# Nanobody design against a cupin domain

The target was a cupin type-2 domain-containing protein from a Spirochaetota bacterium, and the sequence used may represent one domain of it. The site spanned several loops, neighbouring strands and a small piece of helix, mixing acidic and basic side chains with aromatic and proline surfaces.

Target sequence: MYEHFVIRAWKERGELCEKPYKREIVPLFGPELRKVPEFNVNITYIDPFSRTQYHSHVIAELIWVLSGHGEVLMEKEKYALEPDTVLYVPKGVFHHIINNSPETMKLINVFAPGMNRAEQKKRVVTKDPPVEQGRD

Starting binder, a 116-residue nanobody: QVQLQESGGGLVQAGGSLRLSCAASGNISSFYRVGWYRQAPGKEREFVAGIFDDDIDYADSVKGRFTISRDNAKNTVYLQMNSLKPEDTAVYYCAARYRHATKWYWGQGTQVTVSS

The two are predicted to dock like this:
């Protein structure tokens, strides 16, 4: 009946992102994957001392930190990340996740509404992040 | 627990070569990710080269000069470093992770110093 909606994510194969953004993205649900039209759901593994692109999406995203420590830059504002940190990224807001630790950061990503993943990738806007000003 | 031990570091003149080795106490064929990171004084640790399942990847700064390889029978990962530059001066760390884990195993590091 509902066996197809119960996913053992550790058995799923992901997509490795190319340099310099060392991470693996494991799609779990979406309009094309298991015919879930309401949202896209991924798990993301960010390698030590790596980060995502500084980018924005045309649809909103919720990010939940499952394990690991790091930071998020949302536009020009930086926030610490730790397990069970949950953040909402409104559509069009630039952000990137930074893993400055020797451990993998594991995230769950939910995008809503659901969108074809190839189309979503084509609509991602990437740019250089703001220059950090001697803050530490 | 898995232990990683680097060797092969040292002092070398610019343009020279070194080969780093990373011996593992566990079965390296079981690692999902294994590779090399480096940290220069006052800088953040950075990725150098890695073997990710069937793929090999390099940082742009070392591509074409460094070659990573592994010998599963010897439980060893190698980093062949050619055309070394003073900018390659750093402590080099071997690192590895099993599939589905978030914990990484790190060696204690080996110093590479490239003189001009």
């Amino acid at each position: 009946m509902y066996e197809h909606f119960v996913i053992r994510a550790w058995k799923e194969r992901g997509e490795l992102c190319e340099k310099p953004y060392k991470r693996e993205i494991v799609p779990l649900f979406g309009p094309e994957l298991r015919k879930v039209p309401e949202f896209n759901v991924n798990i993301t593994y960010i390698d030590p001392f790596s980060r995502t692109q500084y980018h924005s999406h045309v649809i909103a995203e919720l990010i939940w930190v499952l394990s690991g420590h790091g930071e998020v830059l949302m536009e020009k504002e930086k926030y610490a990340l730790e397990p069970d940190t949950v953040l909402y990224v409104p559509k069009g807001v630039f952000h990137h996740i930074i893993n400055n630790s020797p451990e993998t950061m594991k995230l769950i990503n939910v995008f809503a509404p659901g969108m074809n993943r190839a189309e979503q990738k084509k609509r991602v806007v990437t740019k250089d992040p703001p220059v950090e000003q001697g803050r530490d | 627990q898995v232990q990683l031990q680097e060797s092969g570091g040292g002092l070398v003149q610019a343009g020279g070569s070194l080969r780093l080795s990373c011996a593992a106490s566990g079965n390296i064929s079981s690692f999902y990710r294994v590779g090399w990171y480096r940290q220069a004084p006052g800088k953040e640790r950075e990725f150098v080269a890695g073997i990710f399942d069937d793929d090999i990847d390099y940082a742009d700064s070392v591509k074409g000069r460094f070659t990573i390889s592994r010998d599963n029978a010897k439980n060893t990962v190698y980093l062949q470093m050619n055309s070394l530059k003073p900018e390659d001066t750093a402590v080099y760390y071997c690192a590895a992770r099993y599939r589905h884990a978030t914990k990484w195993y790190w060696g204690q590091g080996t110093q590479v110093t490239v003189s001009s």

Residues are numbered sequentially along each chain, not by an antibody scheme. Nothing here was measured: the structures and all effects on binding were computed, and are at best reasonable guesses.

In the starting model, the binder's CDR2 and nearby framework presented aspartates to target Arg13, Lys19 and Lys22, while CDR1 met target Glu24 and Asp47. CDR3 reached target Trp10 and ran alongside target Thr104, and framework side chains covered target Phe49. Each mutant was made from, and compared with, the parent sequence, meaning the best design up to that point.

## CDR3 and CDR1 near target Arg13 and Glu24

Arg99Phe came out behind in the prediction. Binder Arg99 in CDR3 had been close to the similarly charged target Arg13, whereas phenylalanine rested against target Lys11 and Arg13. Exchanging repulsion for packing would ordinarily seem helpful, so the contacts did not explain the result.

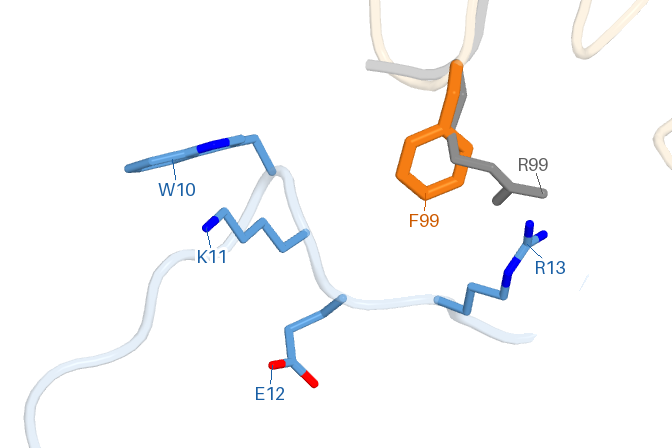
Arg99Phe is shown with the old side chain in gray, the new one in orange, and target Trp10, Lys11, Glu12 and Arg13 in blue. These views use one predicted model apiece and draw its polar contacts as dashes; the text counts only contacts that most of the models share.

With Tyr32Arg/Tyr98Pro, the modelled interface deteriorated sharply. Binder Tyr32 in CDR1 had lain against target Glu24 and hydrogen-bonded to it, while Tyr98 in CDR3 had no consistent target partner. The mutant could not be placed reliably on the target. Proline restricts the backbone and might have distorted CDR3, but neither change could be blamed separately.

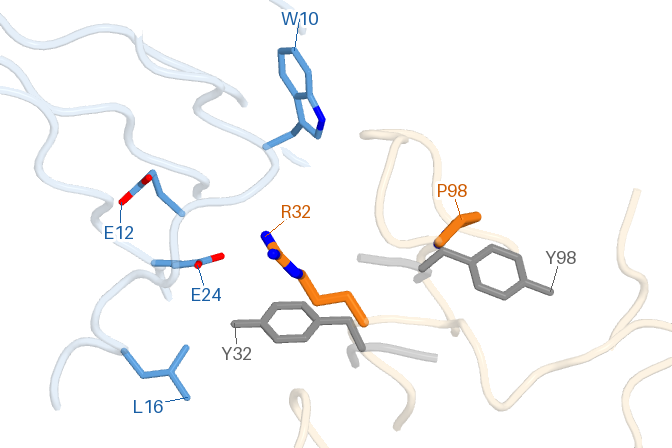
Tyr32Arg/Tyr98Pro is shown with target Trp10, Glu12, Leu16 and Glu24.

## CDR2 and the target's lysines

Phe52Ala left the prediction about where it was. The binder's ring had leaned on target Lys22, while alanine only grazed target Leu16. Some packing was lost elsewhere, and like charges drew together: binder Arg33 with target Lys22, and binder Asp55 with target Glu18. The ring appeared dispensable, but the parent sequence was retained.

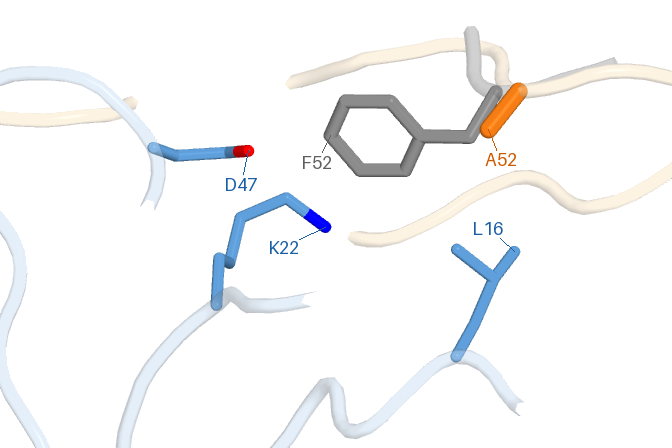
Phe52Ala is shown with target Leu16, Lys22 and Asp47.

Tyr58Leu was expected to bind about as well as the parent sequence. This CDR2 position hydrogen-bonded to target Lys19 through its backbone, and leucine preserved that bond, which probably explained the tolerance. The change was not kept.

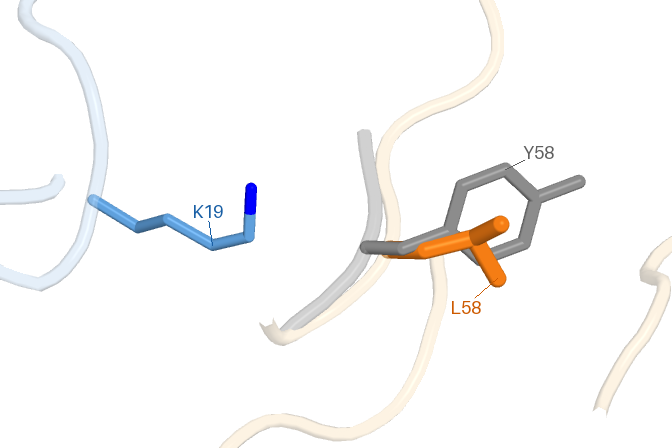
Tyr58Leu is shown beside target Lys19.

## The surface around target Trp10 and Glu24

Tyr98Pro/His100Arg was expected to be a weaker binder. His100 in CDR3 had rested against target Trp10 and hydrogen-bonded to its backbone, but neither new residue found a lasting partner. Binder Arg97 gained a salt bridge to target Glu24, while those from binder Asp53 to target Arg13 and binder Asp60 to target Lys19 disappeared. Such scattered effects suggested that the binder had shifted.

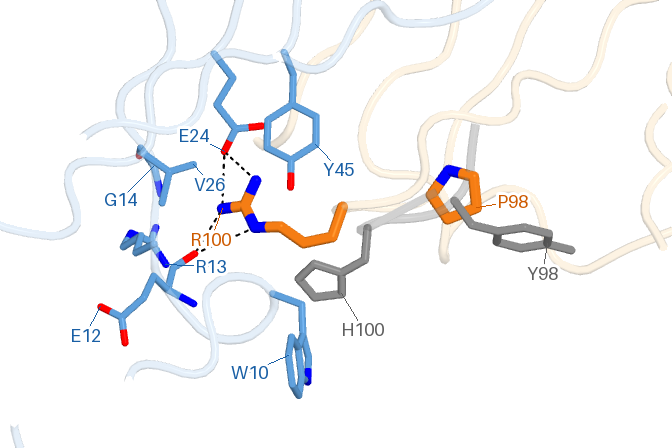
Tyr98Pro/His100Arg is shown with target residues including Trp10, Arg13, Glu24 and Tyr45.

The modelled interface deteriorated with Tyr32Arg/Ala101Gly. Binder Arg32 replaced tyrosine's packing and hydrogen bond with a salt bridge to the same target Glu24, and CDR3 position 101 had no steady contact in either form. Binder Thr102 gained packing against target Tyr45 but lost its backbone pairing with target Thr104, and binder Asp53 lost its salt bridge. The new charge pair apparently did not repay these losses.

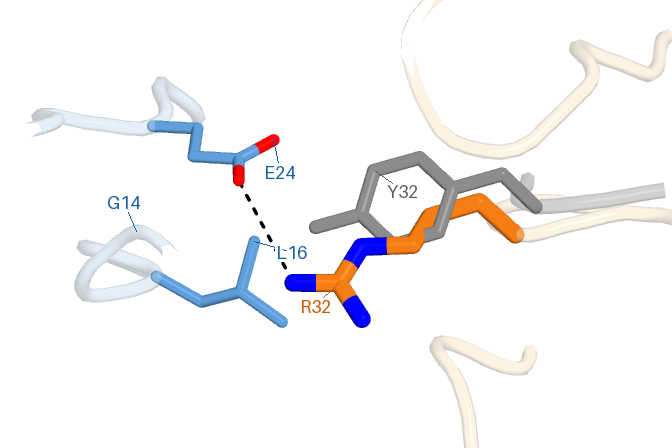
Tyr32Arg is shown with target Gly14, Leu16 and Glu24.

Asp53Gly/His100Arg came out roughly level in the prediction. Binder Arg100 lay against target Trp10 and Tyr45, hydrogen-bonded to the backbone of target Glu12 and formed a salt bridge with target Glu24. In CDR2, however, glycine gave up Asp53's salt bridge to target Arg13. Gain and loss may have cancelled, and the starting design remained the parent sequence.

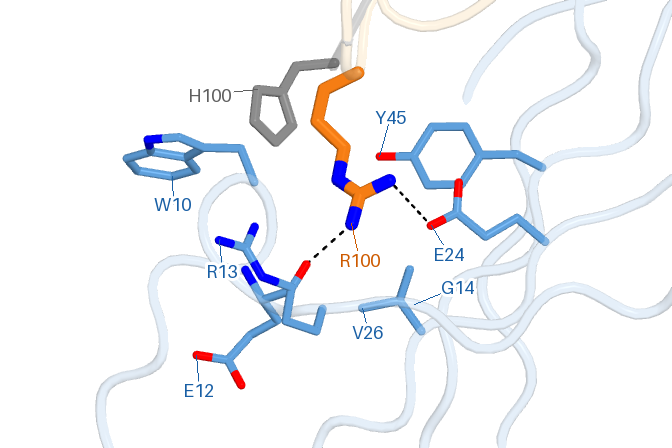
His100Arg is shown with target residues including Trp10, Glu12, Glu24 and Tyr45.

## CDR2 beside target Leu16 and Glu18

With Phe52Tyr/Asp55Asn, the modelled interface improved, and this mutant became the parent sequence. Binder Tyr52 kept the contact with target Lys22 and extended it to target Leu16 and Glu18. Binder position 55 only brushed target Leu16 before and after, but asparagine removed a negative charge from the vicinity of target Glu18. Either broader packing or reduced repulsion could have been responsible.

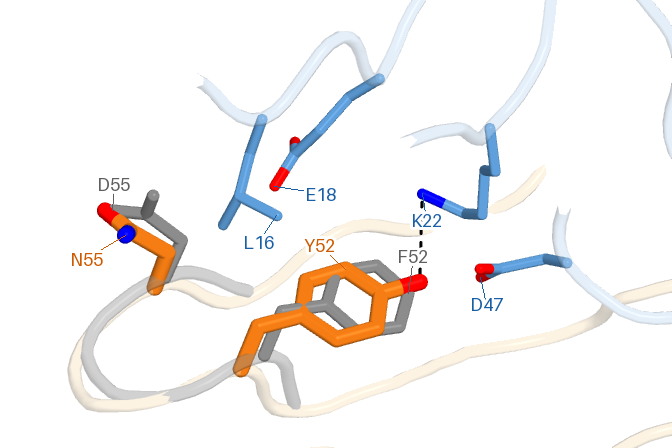
Phe52Tyr/Asp55Asn is shown with target Leu16, Glu18, Lys22 and Asp47.

## Contacts and their neighbours across the CDRs

Tyr58Gly/Thr102Ser fell behind the new parent sequence in the prediction. In CDR3, serine kept the backbone pairing with target Thr104 but, lacking threonine's methyl group, no longer packed against target Thr104 and Lys106. In CDR2, glycine lost the backbone hydrogen bond to target Lys19. Salt bridges from binder Asp57 and Asp60 to that lysine also vanished, as did the one from binder Asp53 to target Arg13. Since leucine had been tolerated at position 58, glycine's flexibility may have loosened this region.

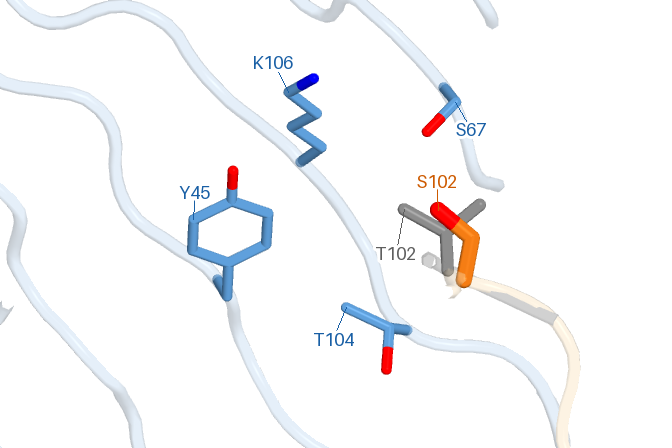
Thr102Ser is shown with target Tyr45, Ser67, Thr104 and Lys106.

A weaker binder was predicted for Tyr32Arg/His100Arg. Binder Arg32 again formed a salt bridge with target Glu24 in place of tyrosine's contacts. Binder Arg100 touched target Trp10 and bonded to the backbones of target Trp10 and Glu12, but made no bridge to Glu24, and binder Asp53 lost target Arg13. The arginines may have been competing for the same carboxylate.

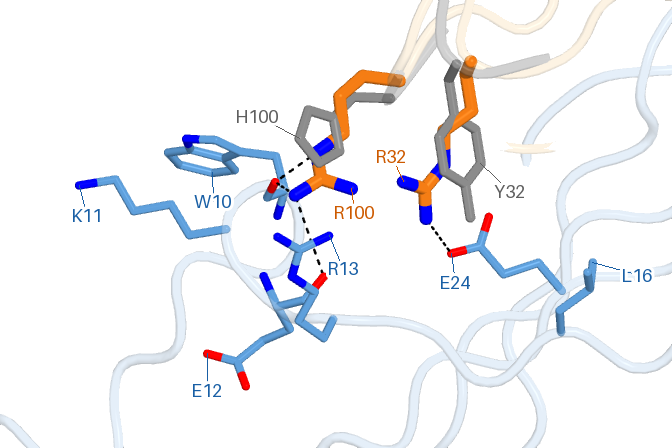
Tyr32Arg/His100Arg is shown with target residues including Trp10, Glu12, Arg13 and Glu24.

Val34Met/Tyr98Lys made the modelled interface deteriorate. Neither position, in CDR1 and CDR3 respectively, held a steady target contact before or after, yet binder Tyr32 lost its hydrogen bond to target Glu24. One or both of the original residues may have supported the shape of the binding loops.

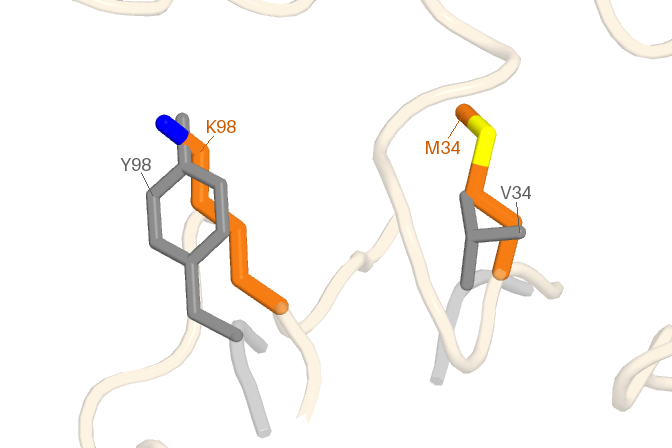
Val34Met/Tyr98Lys is shown with no target residue close enough to be drawn.

Ala101Gly alone made little difference to the prediction and was not carried forward. This CDR3 position still had no regular partner. Binder Tyr32 and His100 lost hydrogen bonds and Asp53 its salt bridge, while binder Tyr32 gained contact with target Leu16, and binder Thr102 with target Tyr45 and Thr104. This tolerance pointed to Tyr32Arg as the likelier liability in their earlier pairing, although the parent sequence had since changed.

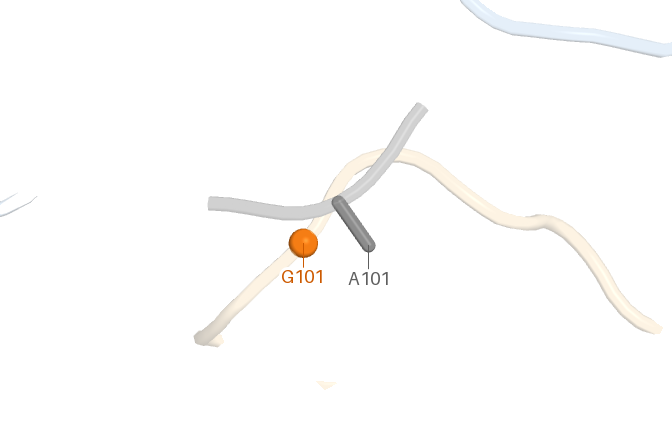
Ala101Gly is shown with no target residue within drawing distance.

## The charged surface facing CDR2 and CDR3

Asp57Thr/Lys103Arg came out behind in the prediction. Binder Asp57 had formed salt bridges with target Lys19 and Lys22, despite lying against the acidic target Glu18. Threonine kept the Glu18 packing but offered the lysines only a hydrogen bond to Lys22, and binder Tyr58 lost its backbone bond to Lys19. Binder position 103 merely skimmed target Glu103 with either side chain, so the missing carboxylate was the more plausible cause.

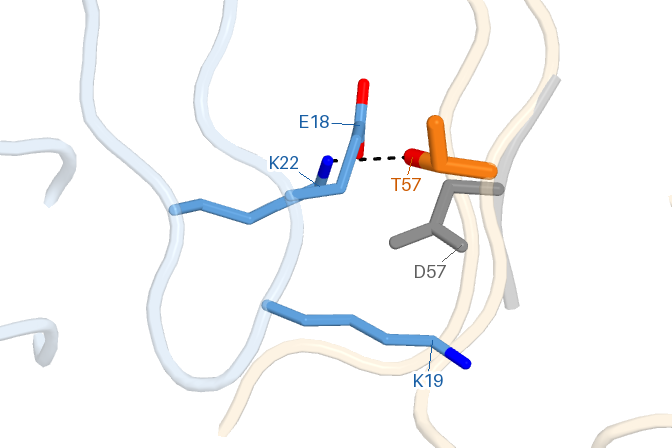
Asp57Thr is shown with target Glu18, Lys19 and Lys22.

Tyr52Ala was expected to be a stronger binder and became the parent sequence. The CDR2 tyrosine had covered target Leu16, Glu18 and Lys22, whereas alanine scarcely reached Leu16 and Glu18. Binder Lys63 no longer sat close to target Lys19, but otherwise the contacts offered little explanation. This design differed from the earlier Phe52Ala mutant only by Asp55Asn. That comparison suggested that asparagine was useful, perhaps because it avoided the repulsion from target Glu18 seen when Ala52 accompanied Asp55.

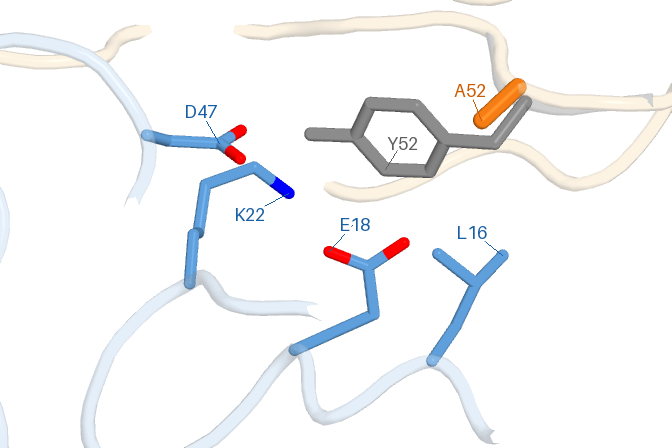
Tyr52Ala is shown with target Leu16, Glu18, Lys22 and Asp47.

On this parent sequence, Asp53Gly/His100Arg came out ahead in the prediction, and both changes were kept. Where histidine had engaged only target Trp10, binder Arg100 again reached target Trp10, Tyr45, Glu24 and the Glu12 backbone. Arginine's long chain and flat, charged tip suit such a mix of aromatic and acidic partners. Binder Asn55 also settled against target Leu16 and hydrogen-bonded to target Glu18. This time binder Asp53 had no steady salt bridge to surrender, which may explain why a previously neutral pair of changes now helped.

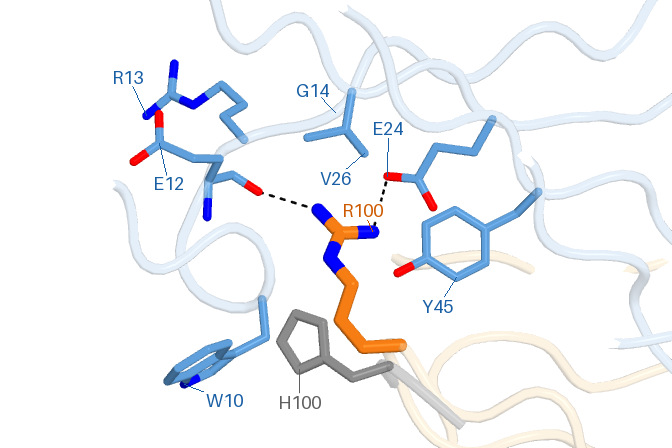
His100Arg is shown among target residues including Trp10, Glu12, Arg13, Glu24 and Tyr45.

## The interface as a whole

The best design carried Phe52Ala/Asp53Gly/Asp55Asn/His100Arg. It came out far ahead of the starting nanobody in the prediction, with a confidently modelled interface.

Final sequence: QVQLQESGGGLVQAGGSLRLSCAASGNISSFYRVGWYRQAPGKEREFVAGIAGDNIDYADSVKGRFTISRDNAKNTVYLQMNSLKPEDTAVYYCAARYRRATKWYWGQGTQVTVSS

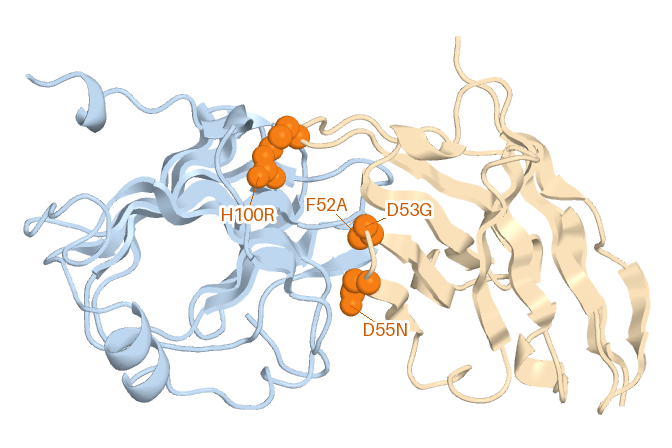
The whole final complex is shown with the target in pale blue, the binder in pale orange, and side chains that differ from the start as orange spheres.

The predictions favored a binder that matched each charged patch locally. Binder Asp57 and Asp60 served the target's Lys19 and Lys22 patch, binder Arg33 paired with target Glu18 and Asp47, and a neutral amide at binder position 55 suited target Glu18. Alongside that amide, they favored alanine at 52, and glycine at 53 combined with arginine at 100, which shared target Glu24 with binder Tyr32.

On the other part of the site, binder Thr102 paired with the backbone of target Thr104, while binder Trp104, Trp106, Tyr37 and Arg45 covered the surface formed by target Pro48, Phe49 and Pro102 to Thr104. These large side chains were never varied, so their importance was inferred from contacts alone.

The predictions disfavored phenylalanine at binder position 99 and every mutant containing arginine at 32 or a replacement for Tyr98. They also went against paired changes that removed the charge at 57, or put glycine at 58 with serine at 102. Overall, they favored preserving the backbone hydrogen bonds and lysine salt bridges, and adding new contacts only where those survived.